# Edits to a nanobody against a bacterial NIPSNAP domain-containing protein

The target was a NIPSNAP domain-containing protein from bacteria. The site spanned helices and strands, with a cluster of arginines beside a largely nonpolar patch.

Target sequence: MYEYRYYRCKVGKTKVFAEAITKAMSVRERHSKNVCIWITDTGQPNEVSHLWVYTDLNHRAEARAAAAADPDWKEFLKDGPDRLDEMHASILMPWSHSPLK

Starting nanobody: QVQLQESGGGLVQAGGSLRLSCAASGRTFSNYDVGWFRQAPGKEREFVATIDSLGFDMYYTDSVKGRFTISRDNAKNTVYLQMNSLKPDDTAVYYCAAGFDLDGPPVEEEDFAYWGQGTQVTVSS

The two are predicted to dock like this:
């Protein structure tokens, strides 16, 4: 089970937002695996996307609860709204021919 | 821009129930975590409950666990707080708040960008 997260950042905030997620990453990686973090190179600017893998929704809930105890994660949450214009999240299942299962 | 409006507050006897509603306009709730906060007279505003943008993760302050249930209906663009077994200590103005889903449980006021005007809940003994 995968979670795709998309963020459209305010002008000039994309690097700071990506760095804030990276700083909090050590807490999340104890409970889930990051597949990728992307910054859009061409097309619509100021986008950060990332992909996570979970065994199920309970694992996702446990990972989110573990992050809640981390001061760096709380700091990321406080500054997040000021950096973003838009976000979306989706739960994805791999297609049968996907290299990632 | 998201505009939030609470409803469903009122006067109830201890042990009773109320359901609060938070309706959004301007944009859909589907991109947002939504929370309920409350402020009793002479106290700081405190966290009550949150629900994530997908509706899978719910978090509650300890004093309301097992009594309050947060839920959402994204088709109706509305979030609910079902309050059961109400106590006089639950008397407060209840506020709905919304913020971007940043993949963590937001429990601080600073985590939420948009706020409703509040609805009064009064629990009599």
């Amino acid at each position: 089970m995968y979670e795709y997260r998309y963020y459209r950042c305010k002008v000039g905030k994309t690097k700071v937002f990506a760095e804030a997620i990276t700083k909090a990453m050590s807490v999340r990686e104890r409970h889930s695996k990051n597949v990728c973090i992307w910054i859009t190179d061409t097309g619509q600017p100021n986008e950060v996307s990332h992909l996570w893998v979970y065994t199920d929704l309970n694992h996702r809930a446990e990972a989110r609860a573990a992050a809640a105890a981390d001061p760096d994660w709380k700091e990321f949450l406080k500054d997040g709204p000021d950096r973003l214009d838009e976000m979306h999240a989706s739960i994805l299942m791999p297609w049968s021919h996907s290299p990632l299962k | 821009q998201v505009q939030l409006q609470e409803s469903g507050g009122g006067l109830v006897q201890a042990g009773g129930s109320l359901r609060l509603s938070c309706a959004a306009s301007g944009r859909t709730f589907s991109n947002y975590d939504v929370g309920w906060f409350r402020q009793a007279p002479g106290k700081e505003r405190e966290f009550v409950a949150t629900i994530d943008s997908l509706g899978f993760d719910m978090y509650y302050t300890d004093s309301v666990k097992g009594r309050f249930t947060i839920s959402r209906d994204n088709a109706k663009n509305t979030v609910y707080l079902q309050m059961n077994s109400l106590k006089p200590d639950d008397t407060a103005v209840y506020y709905c708040a919304a913020g971007f889903d940043l993949d963590g449980p937001p429990v601080e006021e600073e985590d939420f960008a948009y706020w409703g005007q509040g609805t009064q809940v009064t629990v009599s003994s």

Residues are numbered sequentially along each chain, without an antibody numbering scheme. All structures, and every gain, loss or neutral effect, were computational estimates rather than measurements.

## D52S, L102G and G104A

In the starting binder, D52 in CDR2 formed a salt bridge with target R60. In CDR3, L102 lay against target F76, L77, G80 and P81, while G104 grazed target R64 and W73. The combination of D52S, L102G and G104A greatly worsened predicted binding. No reliable pose emerged, so the cause was uncertain, although both a charge and a nonpolar side chain had been removed.

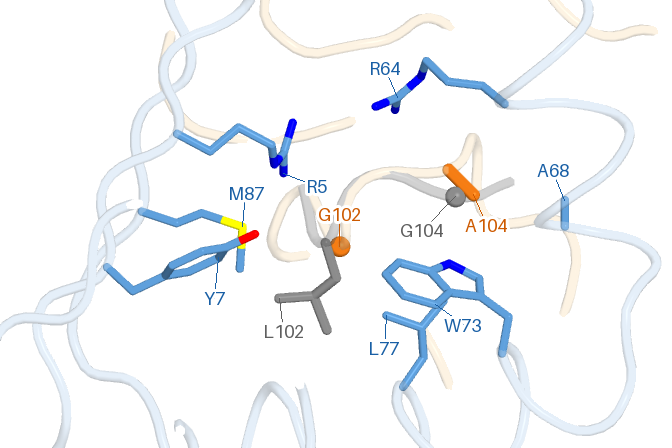
L102G and G104A near target R64, W73 and L77, with old side chains gray, new ones orange and target residues blue. These views use one predicted model apiece and draw its polar contacts as dashes; a bond that most other predictions lack is treated as absent in the text.

## L54D

Binder L54 in CDR2 rested on target strand residues A89 and I91. Computationally, the variant carrying L54D bound far less favorably than the starting design. It could not be placed with confidence, but a carboxylate would probably pay heavily for shedding water against this nonpolar surface.

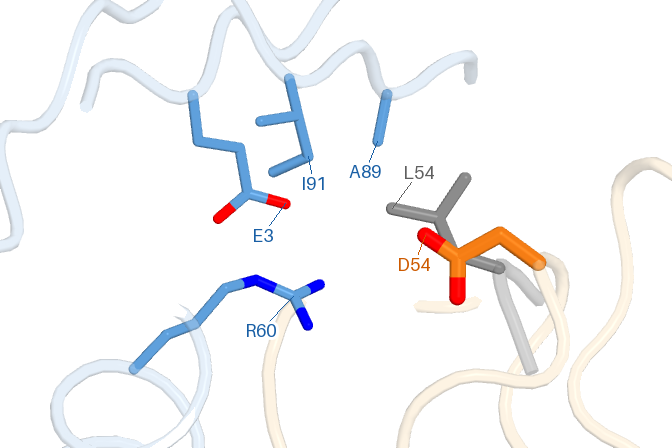
L54D beside target E3, R60, A89 and I91.

## D52S, Y59I and E110V

Binder D52 paired with target R60, binder Y59 had no consistent partner, and binder E110 only brushed target K78 and P81. Per the model, D52S, Y59I and E110V together impaired recognition. The pose was uncertain, and removal of the D52 charge was just one possible cause. The starting design remained the best so far.

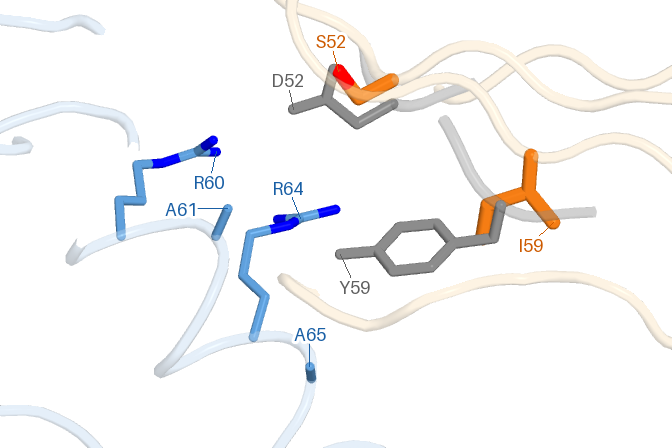
D52S and Y59I near target R60, A61, R64 and A65.

## G104A

Binder G104 made only glancing contact with target R64 and W73. For predicted binding, G104A alone was beneficial, and it was carried forward. The alanine settled against target A68, and binder R27 gained a hydrogen bond to the backbone of target D85. The added methyl probably filled a small gap beside the helix and may have steadied the loop.

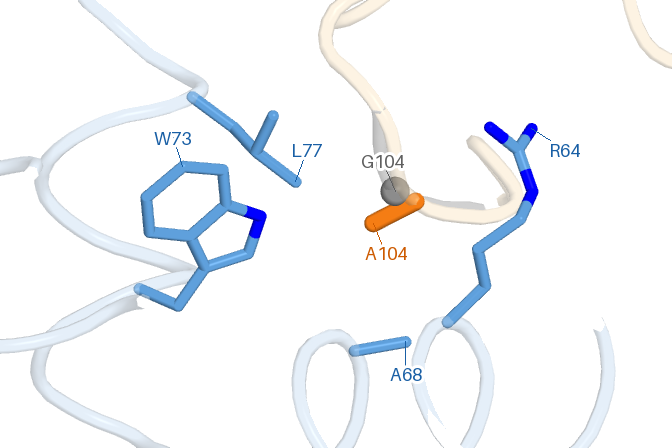
G104A among target R64, A68, W73 and L77.

## N31S, F56L and D103G

Binder N31 now touched target M87, and binder F56 met target L57 and I91. Binder D103 formed salt bridges with target R5, R28 and R64, but sat near the like charge of target E3. In the variant with N31S, F56L and D103G, modelled binding was stronger than in the best design so far, and all three edits were kept.

Binder S31 hydrogen-bonded to the backbone of target M87, binder L56 retained target I91, and binder G103 preserved a backbone hydrogen bond to target R28. Relief of repulsion may have offset the lost salt bridges, but no edit was tested separately.

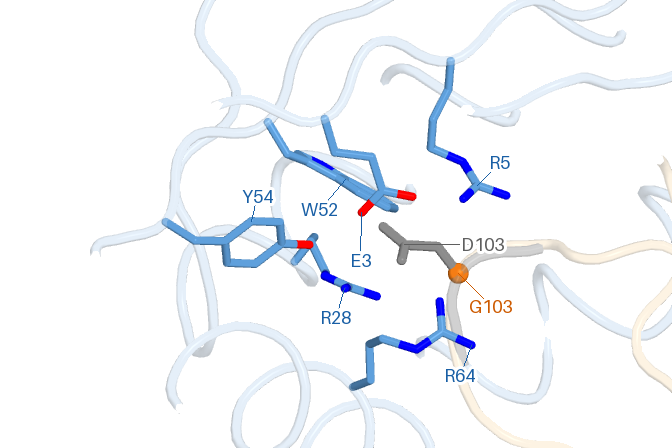
D103G near target E3, R5, R28 and R64.

## R27E, D57M and F100M

Binder R27 no longer had a steady partner. Binder D57 touched target A61 and paired with target R64, while binder F100 covered target P81, L84, D85 and E86. Together, R27E, D57M and F100M sharply worsened predicted binding. Both methionines still reached the target, but the D57 salt bridge and the ring's contact with target P81 were gone. Either loss could have contributed.

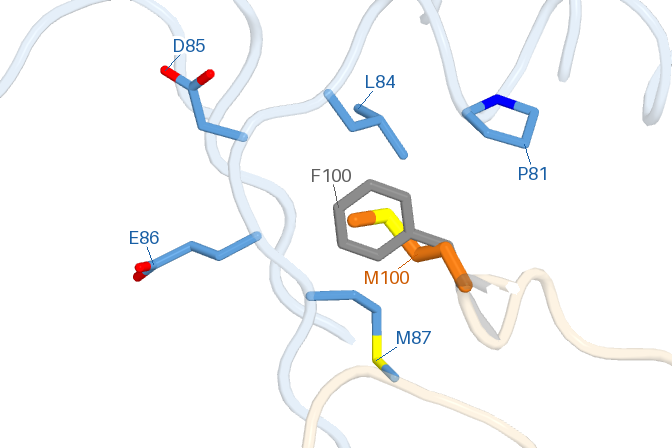
F100M beside target P81, L84, D85, E86 and M87.

## D57E and L102Q

Binder D57 paired with target R64, and binder L102 nestled against target L77, G80 and P81. Computationally, the variant carrying D57E and L102Q bound less favorably than the best design so far. The glutamate bridged to both target R60 and R64, whereas the glutamine retained only target L77. Placing an amide in a nonpolar patch probably cost more than the added pairing returned.

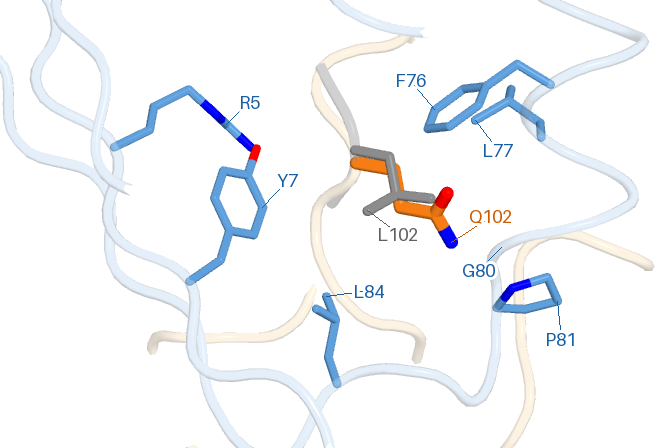
L102Q near target F76, L77, G80 and P81.

## D52S and D101N

Binder D52 paired with target R60, while binder D101 bridged target R5 and R64 and touched target M87. Per the model, D52S with D101N severely impaired recognition. No dependable pose was found. Asparagine keeps roughly the shape of aspartate without its charge, so the result suggested that the arginine cluster needed acidic partners, although the two edits could not be separated.

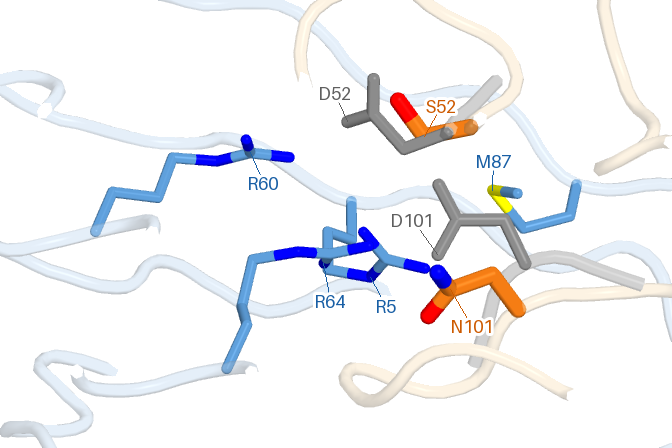
D101N and D52S among target R5, R60, R64 and M87.

## L56V, L102I and G103T

Binder L56 touched target I91, binder L102 lay on target L77, G80 and P81, and the backbone of binder G103 bonded to target R28. For predicted binding, L56V, L102I and G103T were jointly very detrimental. The valine lost target I91, the isoleucine traded target P81 for F17 and L84, and the threonine met target W73. Adjacent beta-branched residues may have strained CDR3, but the contacts alone did not explain the loss.

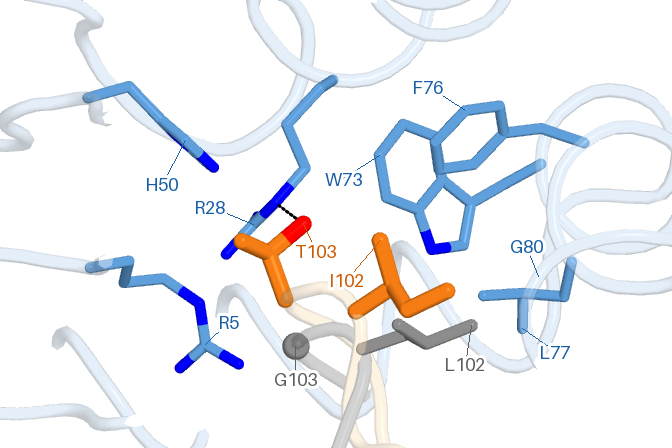
L102I and G103T near target R28, W73, L77 and G80.

## L56V and P105T

Binder L56 rested on target I91, and binder P105 on target R64, A65 and A68. In the variant with L56V and P105T, the computed association was stronger than in the best design so far, and both edits were retained.

The valine made little contact, but the backbone of binder T105 hydrogen-bonded to that of target R64. Binder D33 also gained a salt bridge with that arginine, and binder L102 reached target Y7. Replacing proline frees a backbone NH, a plausible source of the gain, though neither edit was isolated.

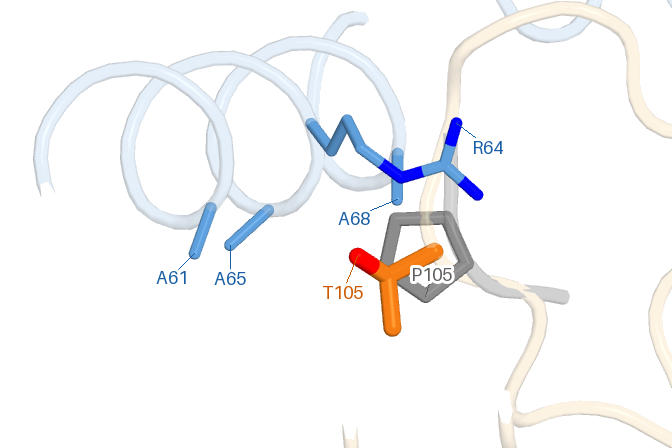
P105T beside target A61, R64, A65 and A68.

## D52Y

Binder D52 still formed its salt bridge with target R60. On its own, D52Y greatly worsened predicted binding. The tyrosine leaned on target R64, and binder D57 switched its salt bridge from target R64 to R60. A bulky neutral ring apparently disturbed the way the acids were shared between these arginines.

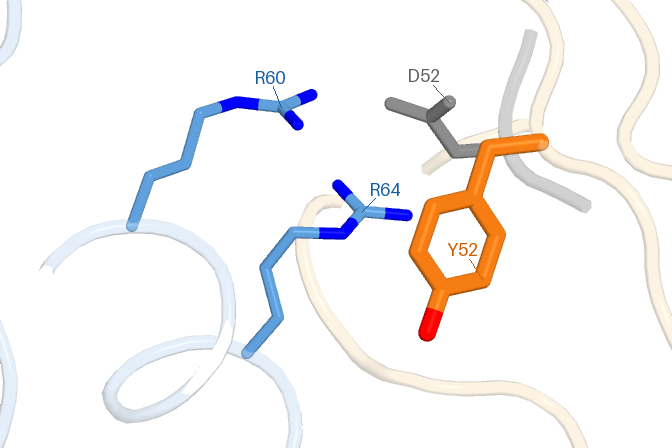
D52Y beside target R60 and R64.

## S30D and S31L

In CDR1, binder S30 grazed target M87 and H88, while binder S31 hydrogen-bonded to the backbone of target M87. Computationally, the variant carrying S30D and S31L bound less well than the best design so far. The aspartate stayed peripheral, and the leucine lay against target E86 and H88 without the hydrogen bond. That loss, or a new negative charge near an acidic stretch of strand, may have been responsible.

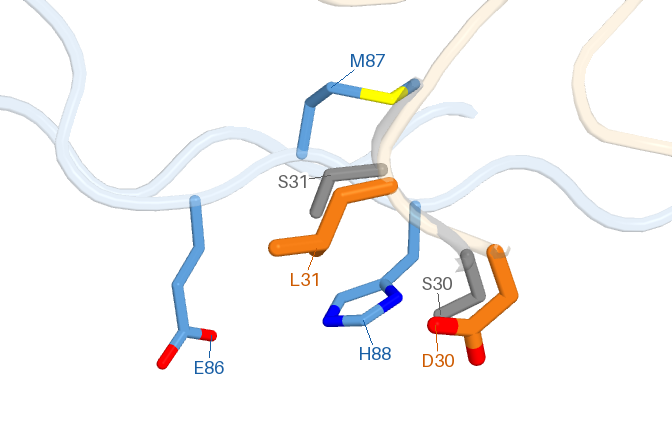
S31L and S30D near target E86, M87 and H88.

## F100W, P106L and D111F

Binder F100 covered target P81, L84, D85 and E86, whereas binder P106 and D111 had no lasting contacts. Per the model, F100W, P106L and D111F together enhanced recognition, and the variant became the best design so far.

The tryptophan extended to target M87, the leucine skimmed target L77, and the phenylalanine lay across target K74, L77 and K78. Binder L102 also gained contact with target F76 and a backbone hydrogen bond to target W73. Broader nonpolar burial probably helped, although each edit's share was unknown.

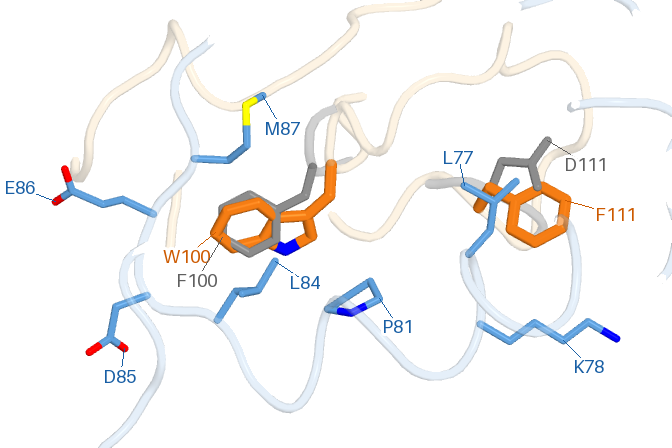
F100W and D111F near target L77, K78, P81 and M87.

## D57T, L102F and T105P

Binder D57 paired with target R64, whose backbone bonded to binder T105. Binder L102 sat among target Y7, F76, L77, G80 and P81. For predicted binding, the combination of D57T, L102F and T105P was highly detrimental. The threonine hydrogen-bonded to target R60 in place of the salt bridge, and proline removed the backbone bond. The phenylalanine reached target F17 and L84 but lost target W73, F76 and P81. Any of these changes could have mattered.

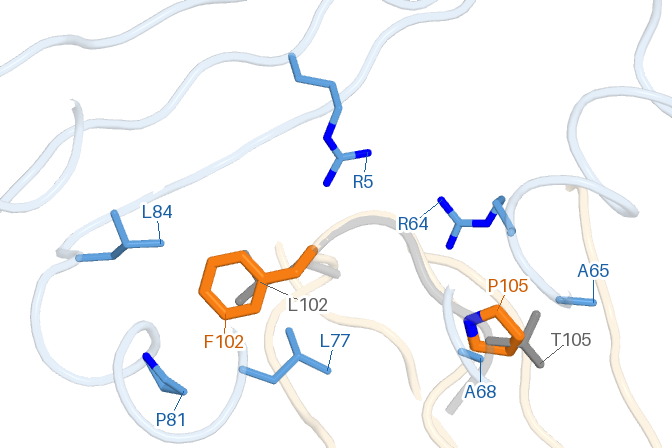
L102F and T105P near target R64, A68, L77 and L84.

## D52S

Binder D52 paired with target R60 and touched target R64. In the variant with D52S alone, modelled binding was weaker than in the best design so far. Serine scarcely reached either arginine, and binder D57 took up a salt bridge with target R60 while losing its close fit against target A61 and R64. Since both serine and tyrosine fared worse here, the negative charge itself probably mattered.

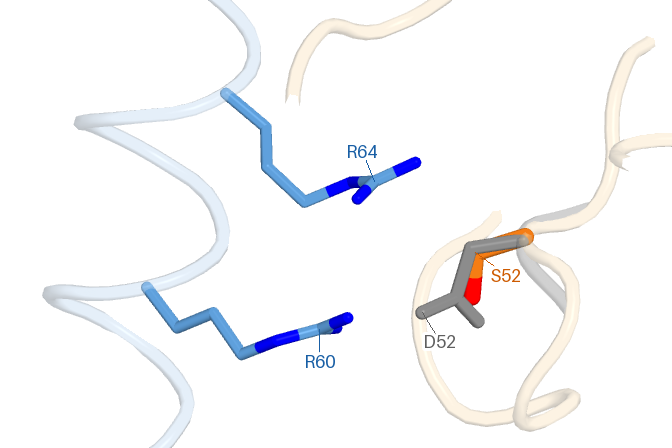
D52S beside target R60 and R64.

## R27K

Binder R27 in CDR1 had no persistent contact with the target. R27K left predicted binding essentially unchanged and was not adopted. The lysine found no steady partner either, consistent with a charge-preserving swap outside the main interface.

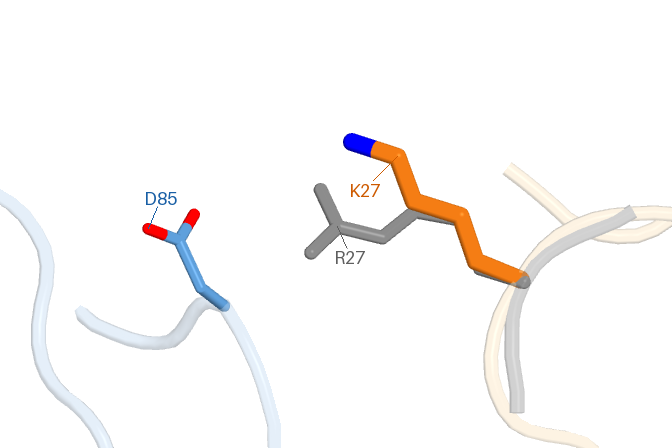
R27K shown with target D85.

## T28S

Binder T28 likewise lacked a regular partner. Computationally, the variant carrying T28S bound comparably to the best design so far, which stayed in place. The serine only skirted target D85 and E86, suggesting that the missing methyl had contributed little.

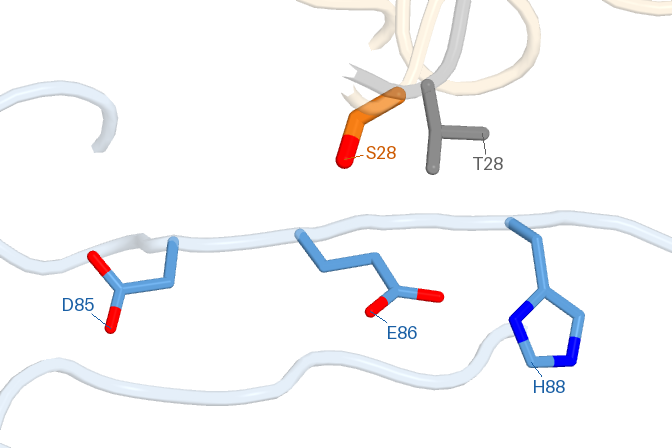
T28S near target D85, E86 and H88.

## L102S, L106F and E108D

Binder L102 occupied the nonpolar patch around target L77, which binder L106 just reached, and binder E108 paired with target K74. Per the model, L102S, L106F and E108D together impaired recognition. The serine retained only target L77, and the shorter acid lost its salt bridge, as did binder E110 with target K78. The phenylalanine's contacts with target A68, K74 and L77 apparently did not compensate.

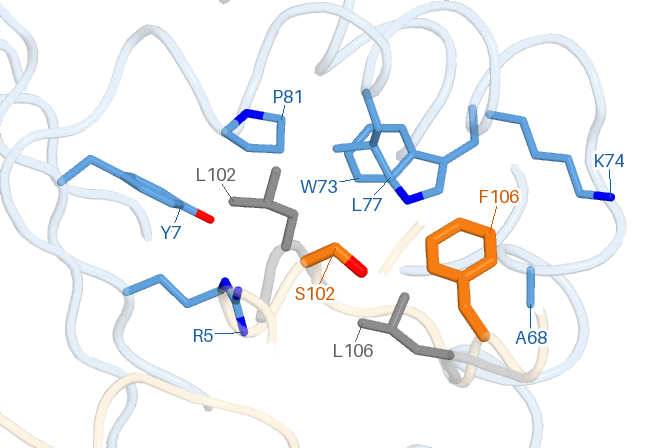
L102S and L106F near target Y7, A68, K74 and L77.

## The resulting design

The overall best was the variant that introduced F100W, P106L and D111F. Relative to the start it also carried N31S, F56V, D103G, G104A and P105T. It was predicted to bind far better than the starting nanobody, with a confidently modelled interface.

Final sequence: QVQLQESGGGLVQAGGSLRLSCAASGRTFSSYDVGWFRQAPGKEREFVATIDSLGVDMYYTDSVKGRFTISRDNAKNTVYLQMNSLKPDDTAVYYCAAGWDLGATLVEEEFFAYWGQGTQVTVSS

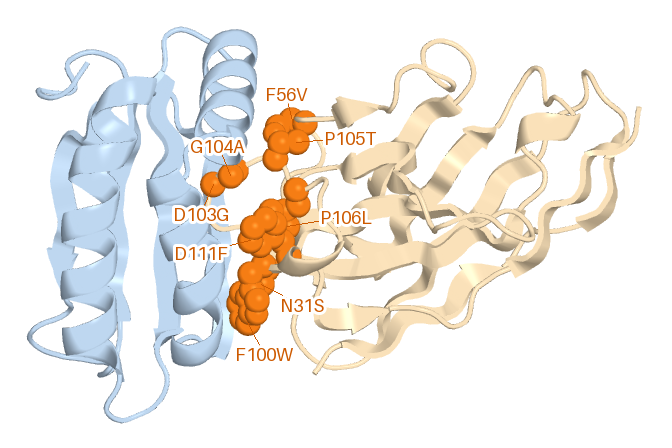
The whole final complex, with the target pale blue, the binder pale orange and side chains that differ from the start as orange spheres.

## What the target wants from a binder

The predictions favored acids at binder positions 33, 52, 57 and 101, facing target R5, R60 and R64, with the clearest evidence at 52. More charge was not always better, since the aspartate at 103, near target E3, proved dispensable.

Nonpolar contact rested on binder L54 against the strand, L102 in the helical patch, and aromatic rings at 100 and 111. The favored designs also had small residues at 31, 103 and 104 and a free backbone NH at 105, while binder E108 and E110 paired with target K74 and K78.

The predictions argued most directly against a neutral residue at binder position 52 or an acid at 54. Every variant that replaced binder L102 also fared worse, whether the substitute was small, polar, beta-branched or aromatic. Each included other edits, but leucine remained the choice the predictions favored.